The target is a helix-turn-helix type 11 domain-containing protein from Ligilactobacillus agilis.

Target sequence: MEEEFITILPATVRYNRDLKPNEKVLYSELLIKSYPLGYCEINNRELATSFHVTRQSISGWLSDLVRAGYIEIKVKITDPKLGRIERKIYPLVSAETRQALSKLYAEG

Starting nanobody, numbered sequentially along the chain: QLQLVESGGGLVQAGGSMRLSCAASRNIGNYVMGWHRQAPGKQRELVAKIYDDQIGYADSVKGRFTISRDNTKNTVYLQMNSLKVEDTAVYYCAAEDFIDDRDYWGQGTQVTVSS

Predicted structure:
Amino acid sequence: MEEEFITILPATVRYNRDLKPNEKVLYSELLIKSYPLGYCEINNRELATSFHVTRQSISGWLSDLVRAGYIEIKVKITDPKLGRIERKIYPLVSAETRQALSKLYAEG
Amino acid sequence: QLQLVESGGGLVQAGGSMRLSCAASRNIGNYVMGWHRQAPGKQRELVAKIYDDQIGYADSVKGRFTISRDNTKNTVYLQMNSLKVEDTAVYYCAAEDFIDDRDYWGQGTQVTVSS
């Protein structure tokens, strides 16, 4: 697994008193994992491994981020015969944040 | 903590119809709901899945079975028409929590189709 070296923690998330510190860090991880497509398909096991926490912690943090309006999670049934689903996590991103991510990506 | 309870199974003549119900212990909006079945000596197989406006069916039941949901009752249904002996199986309700990466299963209900 390759680790992203640098990401961004936007002020609108950083100063939100209703989010736990680790939820803010998770949001910033999802930002860089989602660039440039605007989404990522990382699963809770991978996130739990990266953060050295339980899958339940990851699921709770994701749920809080959805409720707070910082991410959307979309699901698609991709193979009706086999019942496979895809989960895509979409961080909701300001134009300012998107521009900052673009600069980081171009330098790497 | 999600509990699923199936009902509606039993004995039916080939060509007949049957409706299965799956009652969930809480709101089902965050789950991909579905029906699976397991015939004697065979592996469990998908029958149908439903999420929001998306529905999928196994080829063997397409056109004969209809999955639906009632979010106000936290219930999922499987309407089974034109039943065949090959549809004999234990039918399981399943829920996939796509935030939690967990699957929940009911205990199953027997459907027996006699010729």
């Amino acid at each position: 697994m390759e680790e992203e070296f640098i990401t961004i923690l936007p002020a609108t998330v950083r100063y939100n008193r209703d989010l736990k510190p680790n939820e803010k860090v998770l949001y910033s991880e999802l930002l860089i994992k989602s660039y440039p497509l605007g989404y990522c398909e990382i699963n809770n096991r991978e996130l739990a491994t990266s953060f050295h926490v339980t899958r339940q912690s990851i699921s709770g943090w994701l749920s809080d981020l959805v409720r707070a309006g910082y991410i959307e999670i979309k699901v698609k049934i991709t193979d009706p015969k086999l019942g496979r689903i895809e989960r895509k996590i979409y961080p909701l991103v300001s134009a300012e944040t998107r521009q900052a991510l673009s600069k980081l990506y171009a330098e790497g | 903590q999600l509990q699923l309870v199936e009902s509606g199974g039993g004995l039916v003549q080939a060509g007949g119809s049957m409706r299965l119900s799956c009652a969930a212990s809480r709101n089902i909006g965050n789950y991909v709901m579905g029906w699976h079945r397991q015939a004697p000596g065979k592996q469990r197989e998908l029958v149908a899945k439903i999420y929001d406006d998306q529905i999928g069916y196994a080829d063997s039941v397409k056109g004969r079975f209809t999955i639906s949901r009632d979010n106000t009752k936290n219930t999922v249904y499987l309407q089974m028409n034109s039943l065949k002996v090959e549809d004999t199986a234990v039918y399981y309700c399943a829920a996939e929590d796509f935030i939690d990466d967990r699957d929940y299963w009911g205990q199953g209900t027997q459907v027996t189709v006699s010729s």

All structures and outcomes here are computed predictions, with no experimental test behind them.

## Trial 1: position 98

Swapping the binder's Phe98 to Trp, in CDR3, sends computed binding sharply down. Phe98 rests against target Ile73 and Val75, and its backbone hydrogen-bonds to target Arg87. The variant has no reliable pose, perhaps because the larger indole does not fit this hydrophobic patch.

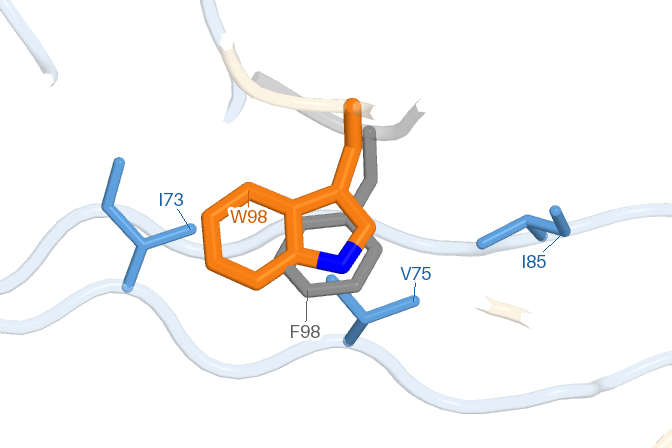
Phe98 to Trp near target Ile73, Val75 and Ile85, with the old side chain gray, the new one orange and target residues blue. In every panel, a dashed line is a polar contact in that particular model; the text counts only contacts that most of the models share.

## Trial 2: position 101

Asp101 to Asn, in CDR3, is computed to be unfavorable. The aspartate lies against target Asn44, while the variant cannot be placed with confidence. The side chains are similar in size, which suggests that charge or hydrogen-bonding pattern matters here.

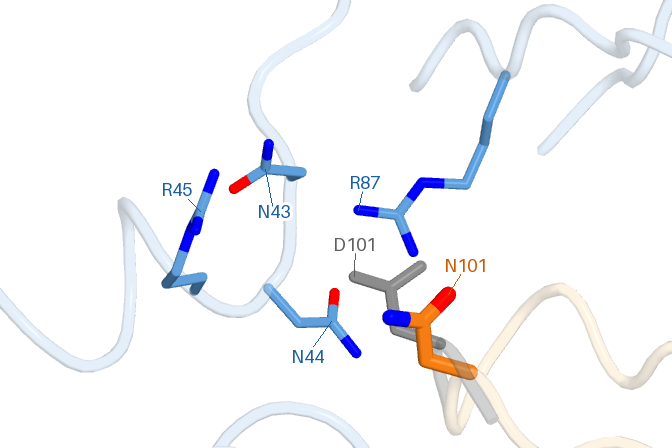
Asp101 to Asn beside target Asn43, Asn44, Arg45 and Arg87.

## Trial 3: position 99

Computed binding drops steeply with Ile99 to His in CDR3. Ile99 contacts target Ser59 and Ser63 on a helix and makes a backbone hydrogen bond to target Asn44. With histidine the pose is uncertain; a flat, polar ring may substitute poorly for a branched aliphatic chain.

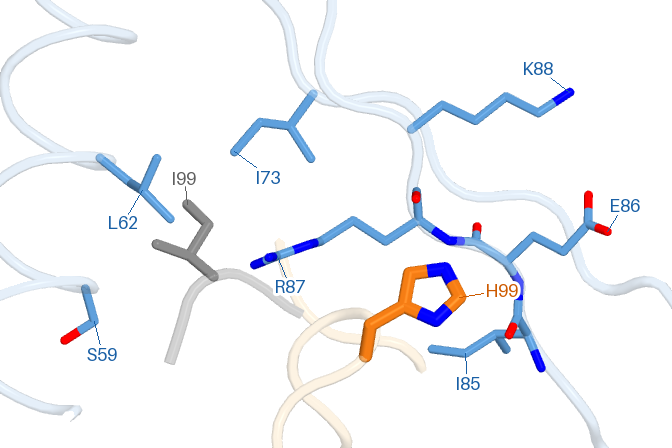
Ile99 to His, laid onto the parent's pose, near target Ser59, Leu62, Ile73 and Arg87.

## Trial 4: position 96

With Glu96 to Lys in CDR3, computed binding goes down. The glutamate only grazes target Gly83 and Ile85, and the variant has no dependable pose, so the contacts do not explain the loss.

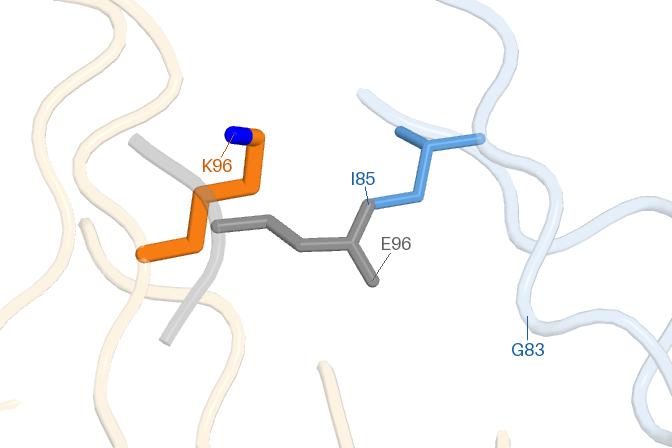
Glu96 to Lys beside target Gly83 and Ile85.

## Trial 5: position 102

The CDR3 charge reversal Arg102 to Glu is computed to be unfavorable. Arg102 makes only marginal contact with target Gln56, and the variant's placement is unresolved. An effect on the already acidic loop is possible, but the contacts give no clear reason.

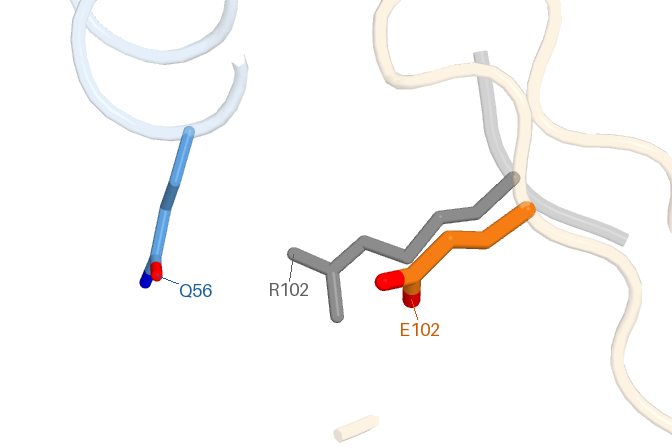
Arg102 to Glu near target Gln56.

## Trial 6: position 96

With Glu96 to Tyr in CDR3, computed binding goes up, and this variant replaces the starting design as the parent. Where glutamate hardly reaches the target, tyrosine packs against its Ile85, plausibly a better match for that nonpolar side chain. Contacts also appear elsewhere: binder Lys49 meets target Ile85, binder Asp101 meets target Arg87, and binder Asp100 gains a backbone hydrogen bond to target Asn44.

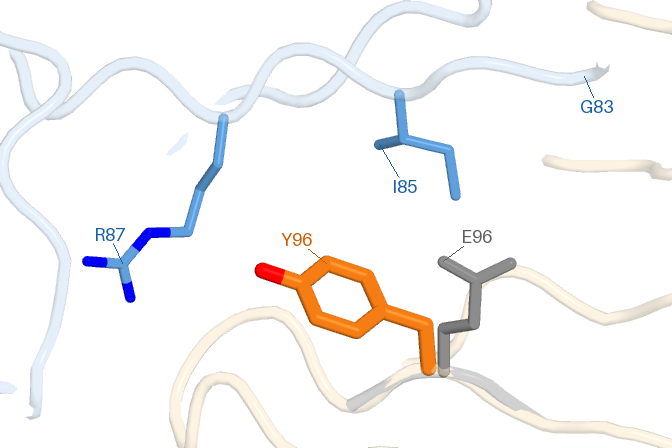
Glu96 to Tyr with target Gly83, Ile85 and Arg87.

## Trial 7: positions 57 and 98

Together, Tyr57 to His in CDR2 and Phe98 to Asp in CDR3 are computed to be strongly unfavorable. Tyr57 only skims target Pro80 and Lys81, whereas Phe98 covers target Ile73 and Val75. No convincing pose emerges. A carboxylate on that hydrophobic patch is a likely problem, though the swaps are not separated.

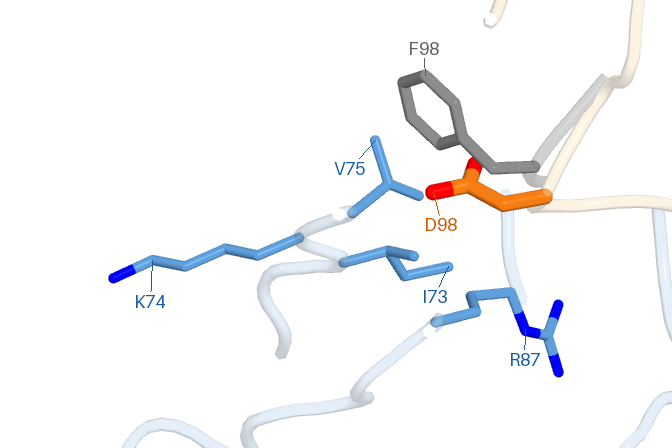
Phe98 to Asp, laid onto the parent's pose, near target Ile73, Val75 and Arg87.

## Trial 8: positions 96 and 98

Pairing Tyr96 to Leu with Phe98 to Glu in CDR3 takes computed binding far down. The binder gives up the rings that contact target Ile85, Ile73 and Val75, and its pose becomes uncertain. Lost nonpolar packing could explain this, but each swap's share is unknown.

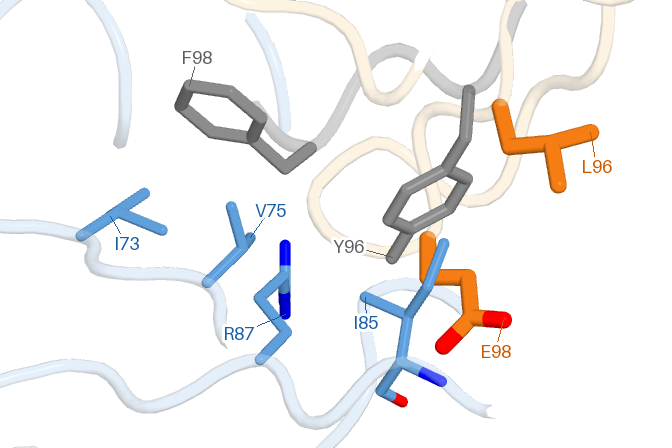
Tyr96 to Leu and Phe98 to Glu, laid onto the parent's pose, near target Ile73, Val75 and Ile85.

## Trial 9: positions 54 and 55

Computed binding goes down with Gln54 to Glu and Ile55 to Trp in CDR2. Gln54 hydrogen-bonds to the backbone of target Val75 and Ile77. Glu54 keeps the Ile77 bond and touches target Lys76 but loses the Val75 bond, possibly because a carboxylate lacks the amide's donor. Trp55 only brushes target Ile77, where Ile55 has no steady contact, and binder Asp101 loses its packing with target Arg87. Either swap could contribute.

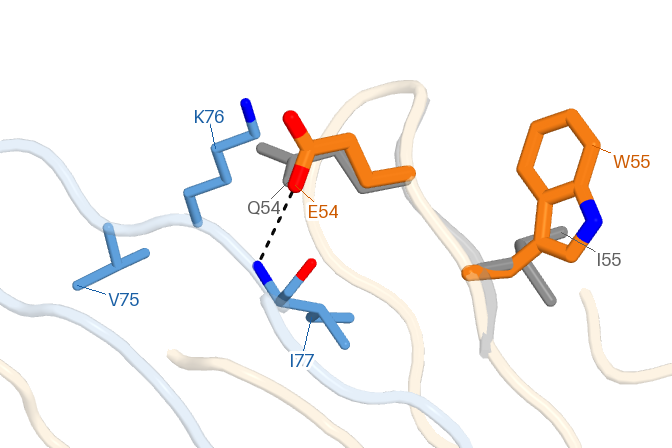
Gln54 to Glu and Ile55 to Trp along target Val75, Lys76 and Ile77.

## Trial 10: positions 51 and 57

Tyr51 to Glu with Tyr57 to Val, in CDR2, is computed to be favorable, and both swaps enter the parent. Local contacts do not explain why: position 51 still lies against target Val75, and position 57 still skims target Pro80 and Lys81. The gains appear in CDR3, where Ile99 adds packing with target Ile73 and a backbone hydrogen bond to target Arg87, and Asp100 adds a backbone hydrogen bond to target Ser59. The binder may seat differently, but neither swap can take sole credit.

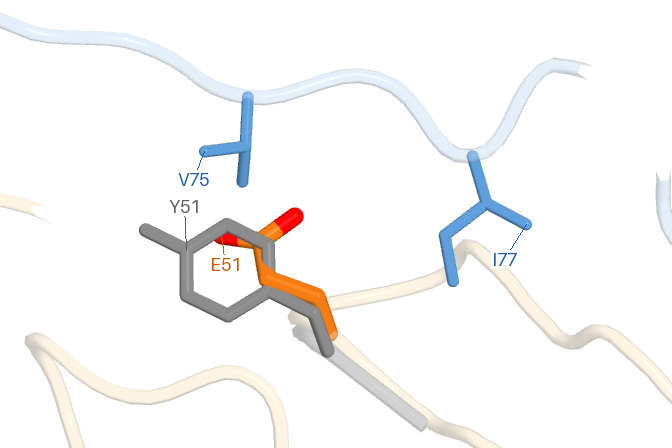
Tyr51 to Glu near target Val75 and Ile77.

## Trial 11: position 55

Ile55 to Leu, in CDR2, brings computed binding down. Both side chains make only glancing contact with target Ile77 and Pro80, leaving the difference unexplained.

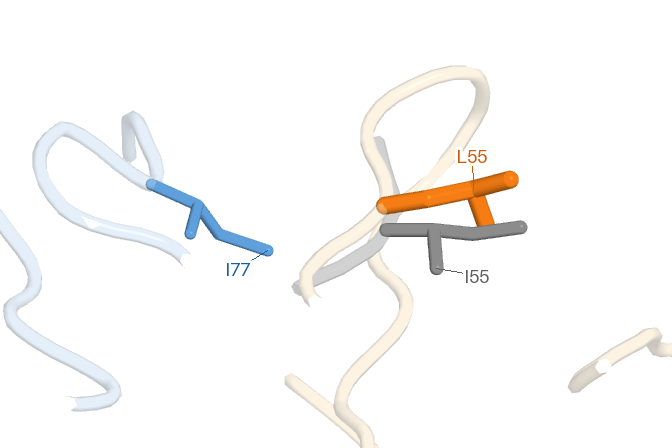
Ile55 to Leu beside target Ile77.

## Trial 12: position 56

Gly56 to Ala, in CDR2, brings computed binding up and is carried into the parent. Glycine scarcely reaches target Ile77 and Pro80, while alanine packs against the proline. The added methyl probably fills a small gap beside this target loop and may also steady the binder's backbone.

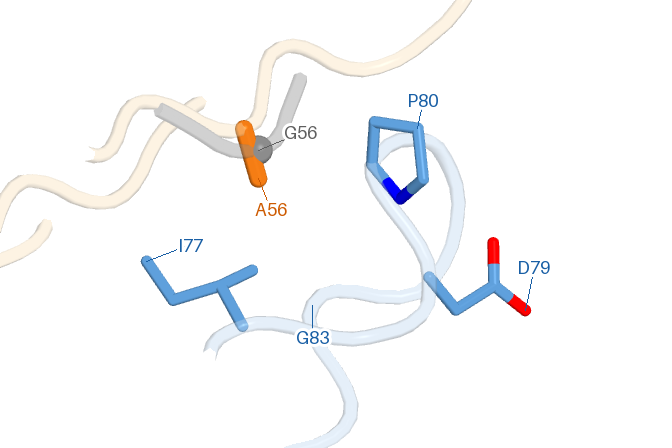
Gly56 to Ala among target Ile77, Asp79, Pro80 and Gly83.

## Trial 13: position 49

The CDR2 swap Lys49 to Met is computed to be unfavorable. Lysine touches target Gly83 and hydrogen-bonds to its backbone. Methionine contacts target Ile77, Gly83 and Ile85 but cannot donate that bond, and the broader packing apparently does not compensate.

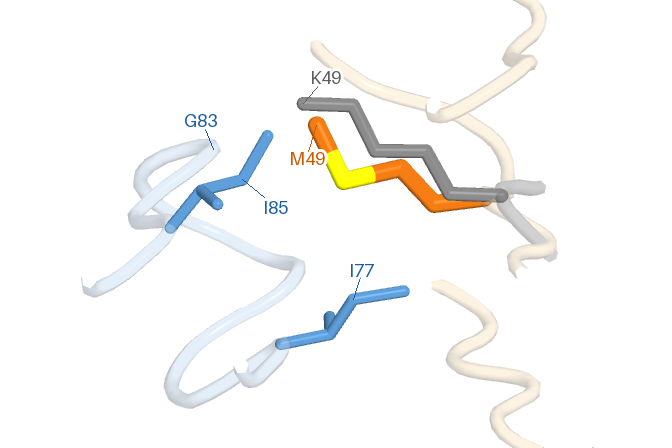
Lys49 to Met with target Ile77, Gly83 and Ile85.

## Trial 14: positions 96 and 101

When Tyr96 to Gly accompanies Asp101 to Glu in CDR3, computed binding falls sharply. In the parent, Tyr96 covers target Ile85, while Asp101 lies against target Asn44 and Arg87, hydrogen-bonds to the Asn44 backbone and uses its own backbone to bond with target Arg55. The variant has no trustworthy pose. Removing the ring, lengthening the acid or both may disturb the loop.

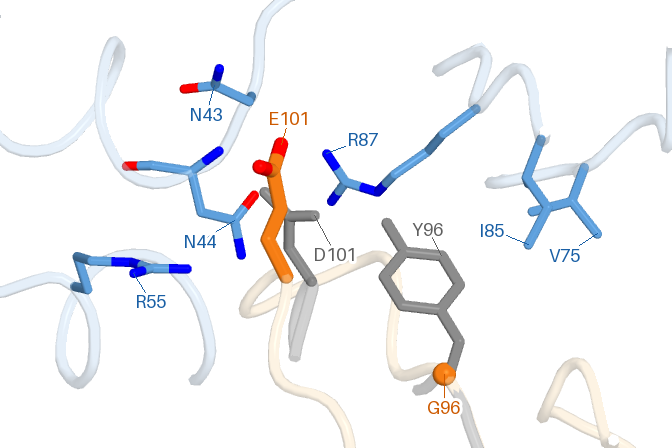
Tyr96 to Gly and Asp101 to Glu, laid onto the parent's pose, near target Asn44, Arg55, Ile85 and Arg87.

## Trial 15: positions 54 and 56

Gln54 to Leu plus Ala56 to Leu, in CDR2, is computed to be highly unfavorable. Leu54 still touches target Ile77 but gives up the hydrogen bonds to the target strand and the contact with its Lys76. Leu56 reaches target Ile77 as well as Pro80, yet binder Val57 loses its backbone bond with Pro80, and framework Asp59 loses its packing and salt bridge with target Lys81. Both the missing amide and crowding at 56 are plausible causes.

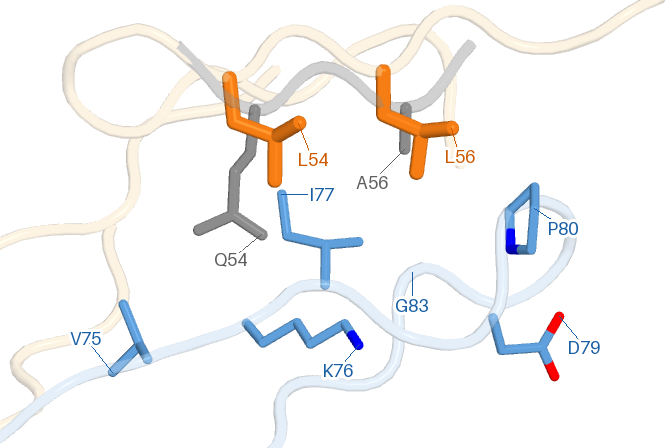
Gln54 to Leu and Ala56 to Leu near target Val75, Lys76, Ile77 and Pro80.

## Trial 16: position 49

Computed binding goes down on swapping Lys49 to Asp in CDR2. The short acid contacts target Ile77 instead of bonding to target Gly83. Binder Val32 also gains contact with Ile77, but binder Leu46 and Asp59 lose their packing with target Leu82 and Lys81, respectively, and binder Val57 loses its bond with target Pro80. Alongside the methionine result, this suggests that lysine's long reach and donor group matter.

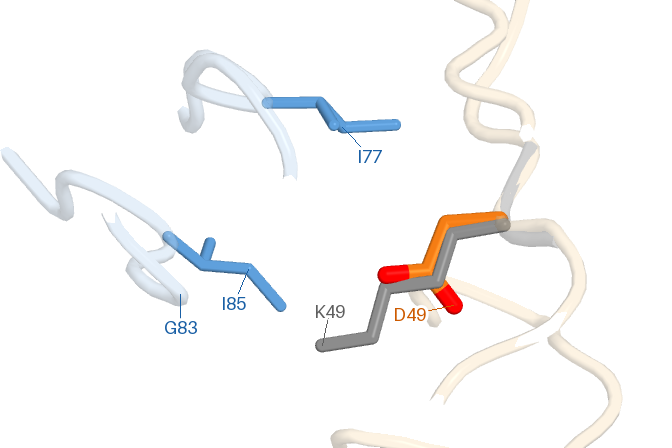
Lys49 to Asp with target Ile77, Gly83 and Ile85.

## Trial 17: positions 51 and 98

Glu51 to Tyr in CDR2 with Phe98 to Val in CDR3 leaves computed binding about level, so the parent stays. Tyr51 keeps the contact with target Val75. Val98 preserves the packing with target Ile73 and Val75 and the backbone bond to target Arg87, although binder Val32 loses touch with target Ile85. A smaller hydrophobe therefore seems tolerable at 98, but the swaps could be offsetting each other.

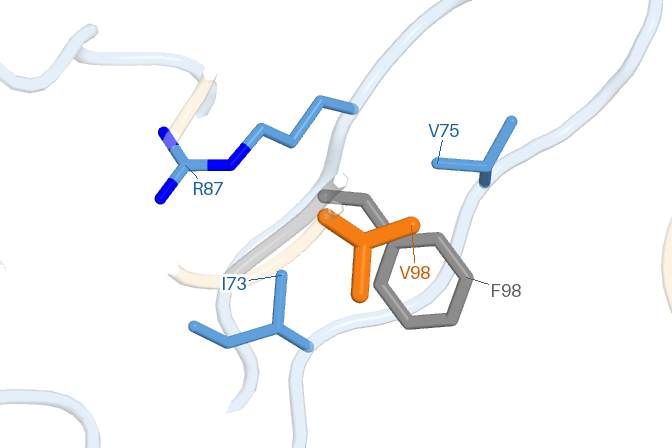
Phe98 to Val beside target Ile73, Val75 and Arg87.

## What the predictions favor

The best design comes from trial 12 and combines Tyr51 to Glu, Gly56 to Ala, Tyr57 to Val and Glu96 to Tyr. Its computed binding is far above the start's, and its interface is confidently predicted.

Final sequence: QLQLVESGGGLVQAGGSMRLSCAASRNIGNYVMGWHRQAPGKQRELVAKIEDDQIAVADSVKGRFTISRDNTKNTVYLQMNSLKVEDTAVYYCAAYDFIDDRDYWGQGTQVTVSS

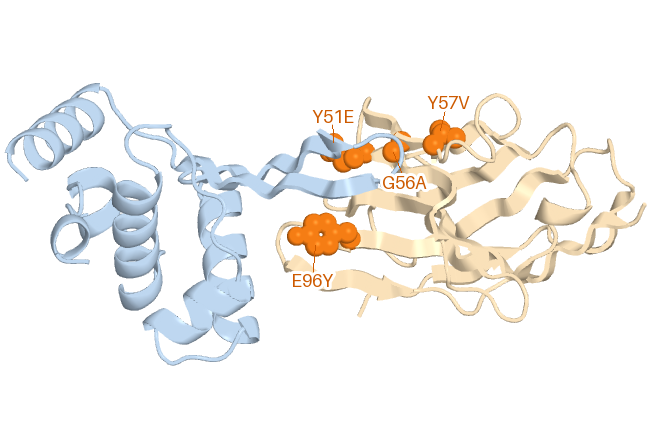
The final complex, with the target pale blue, the binder pale orange and side chains that differ from the start as orange spheres.

The predictions favor nonpolar cover for the target's strand residues Ile73, Val75 and Ile85, supplied by binder Val32, Tyr96, Phe98 and Ile99. Valine may also serve at 98. Beside these, the binder's short acids Asp100 and Asp101 engage target Asn44, with Asp100 also reaching target Ser59.

Along the target's strand and loop from Val75 to Gly83, the favored binder has a glutamine amide at 54 and a lysine at 49 for bonds to the target backbone, plus a small alanine at 56 against target Pro80. Its Val57 backbone also bonds with Pro80, while framework Leu46 and Asp59 meet target Leu82 and Lys81. Glu51 and Val57 are supported only as a pair.

On the binder, the predictions argue against Trp98, His99, Asn101, Lys96, Glu102, Leu55 and Met or Asp at 49. With less certainty, because the evidence comes from paired swaps, they also disfavor acids at 98, losing the ring at 96 or the amide at 54, and bulk at 56.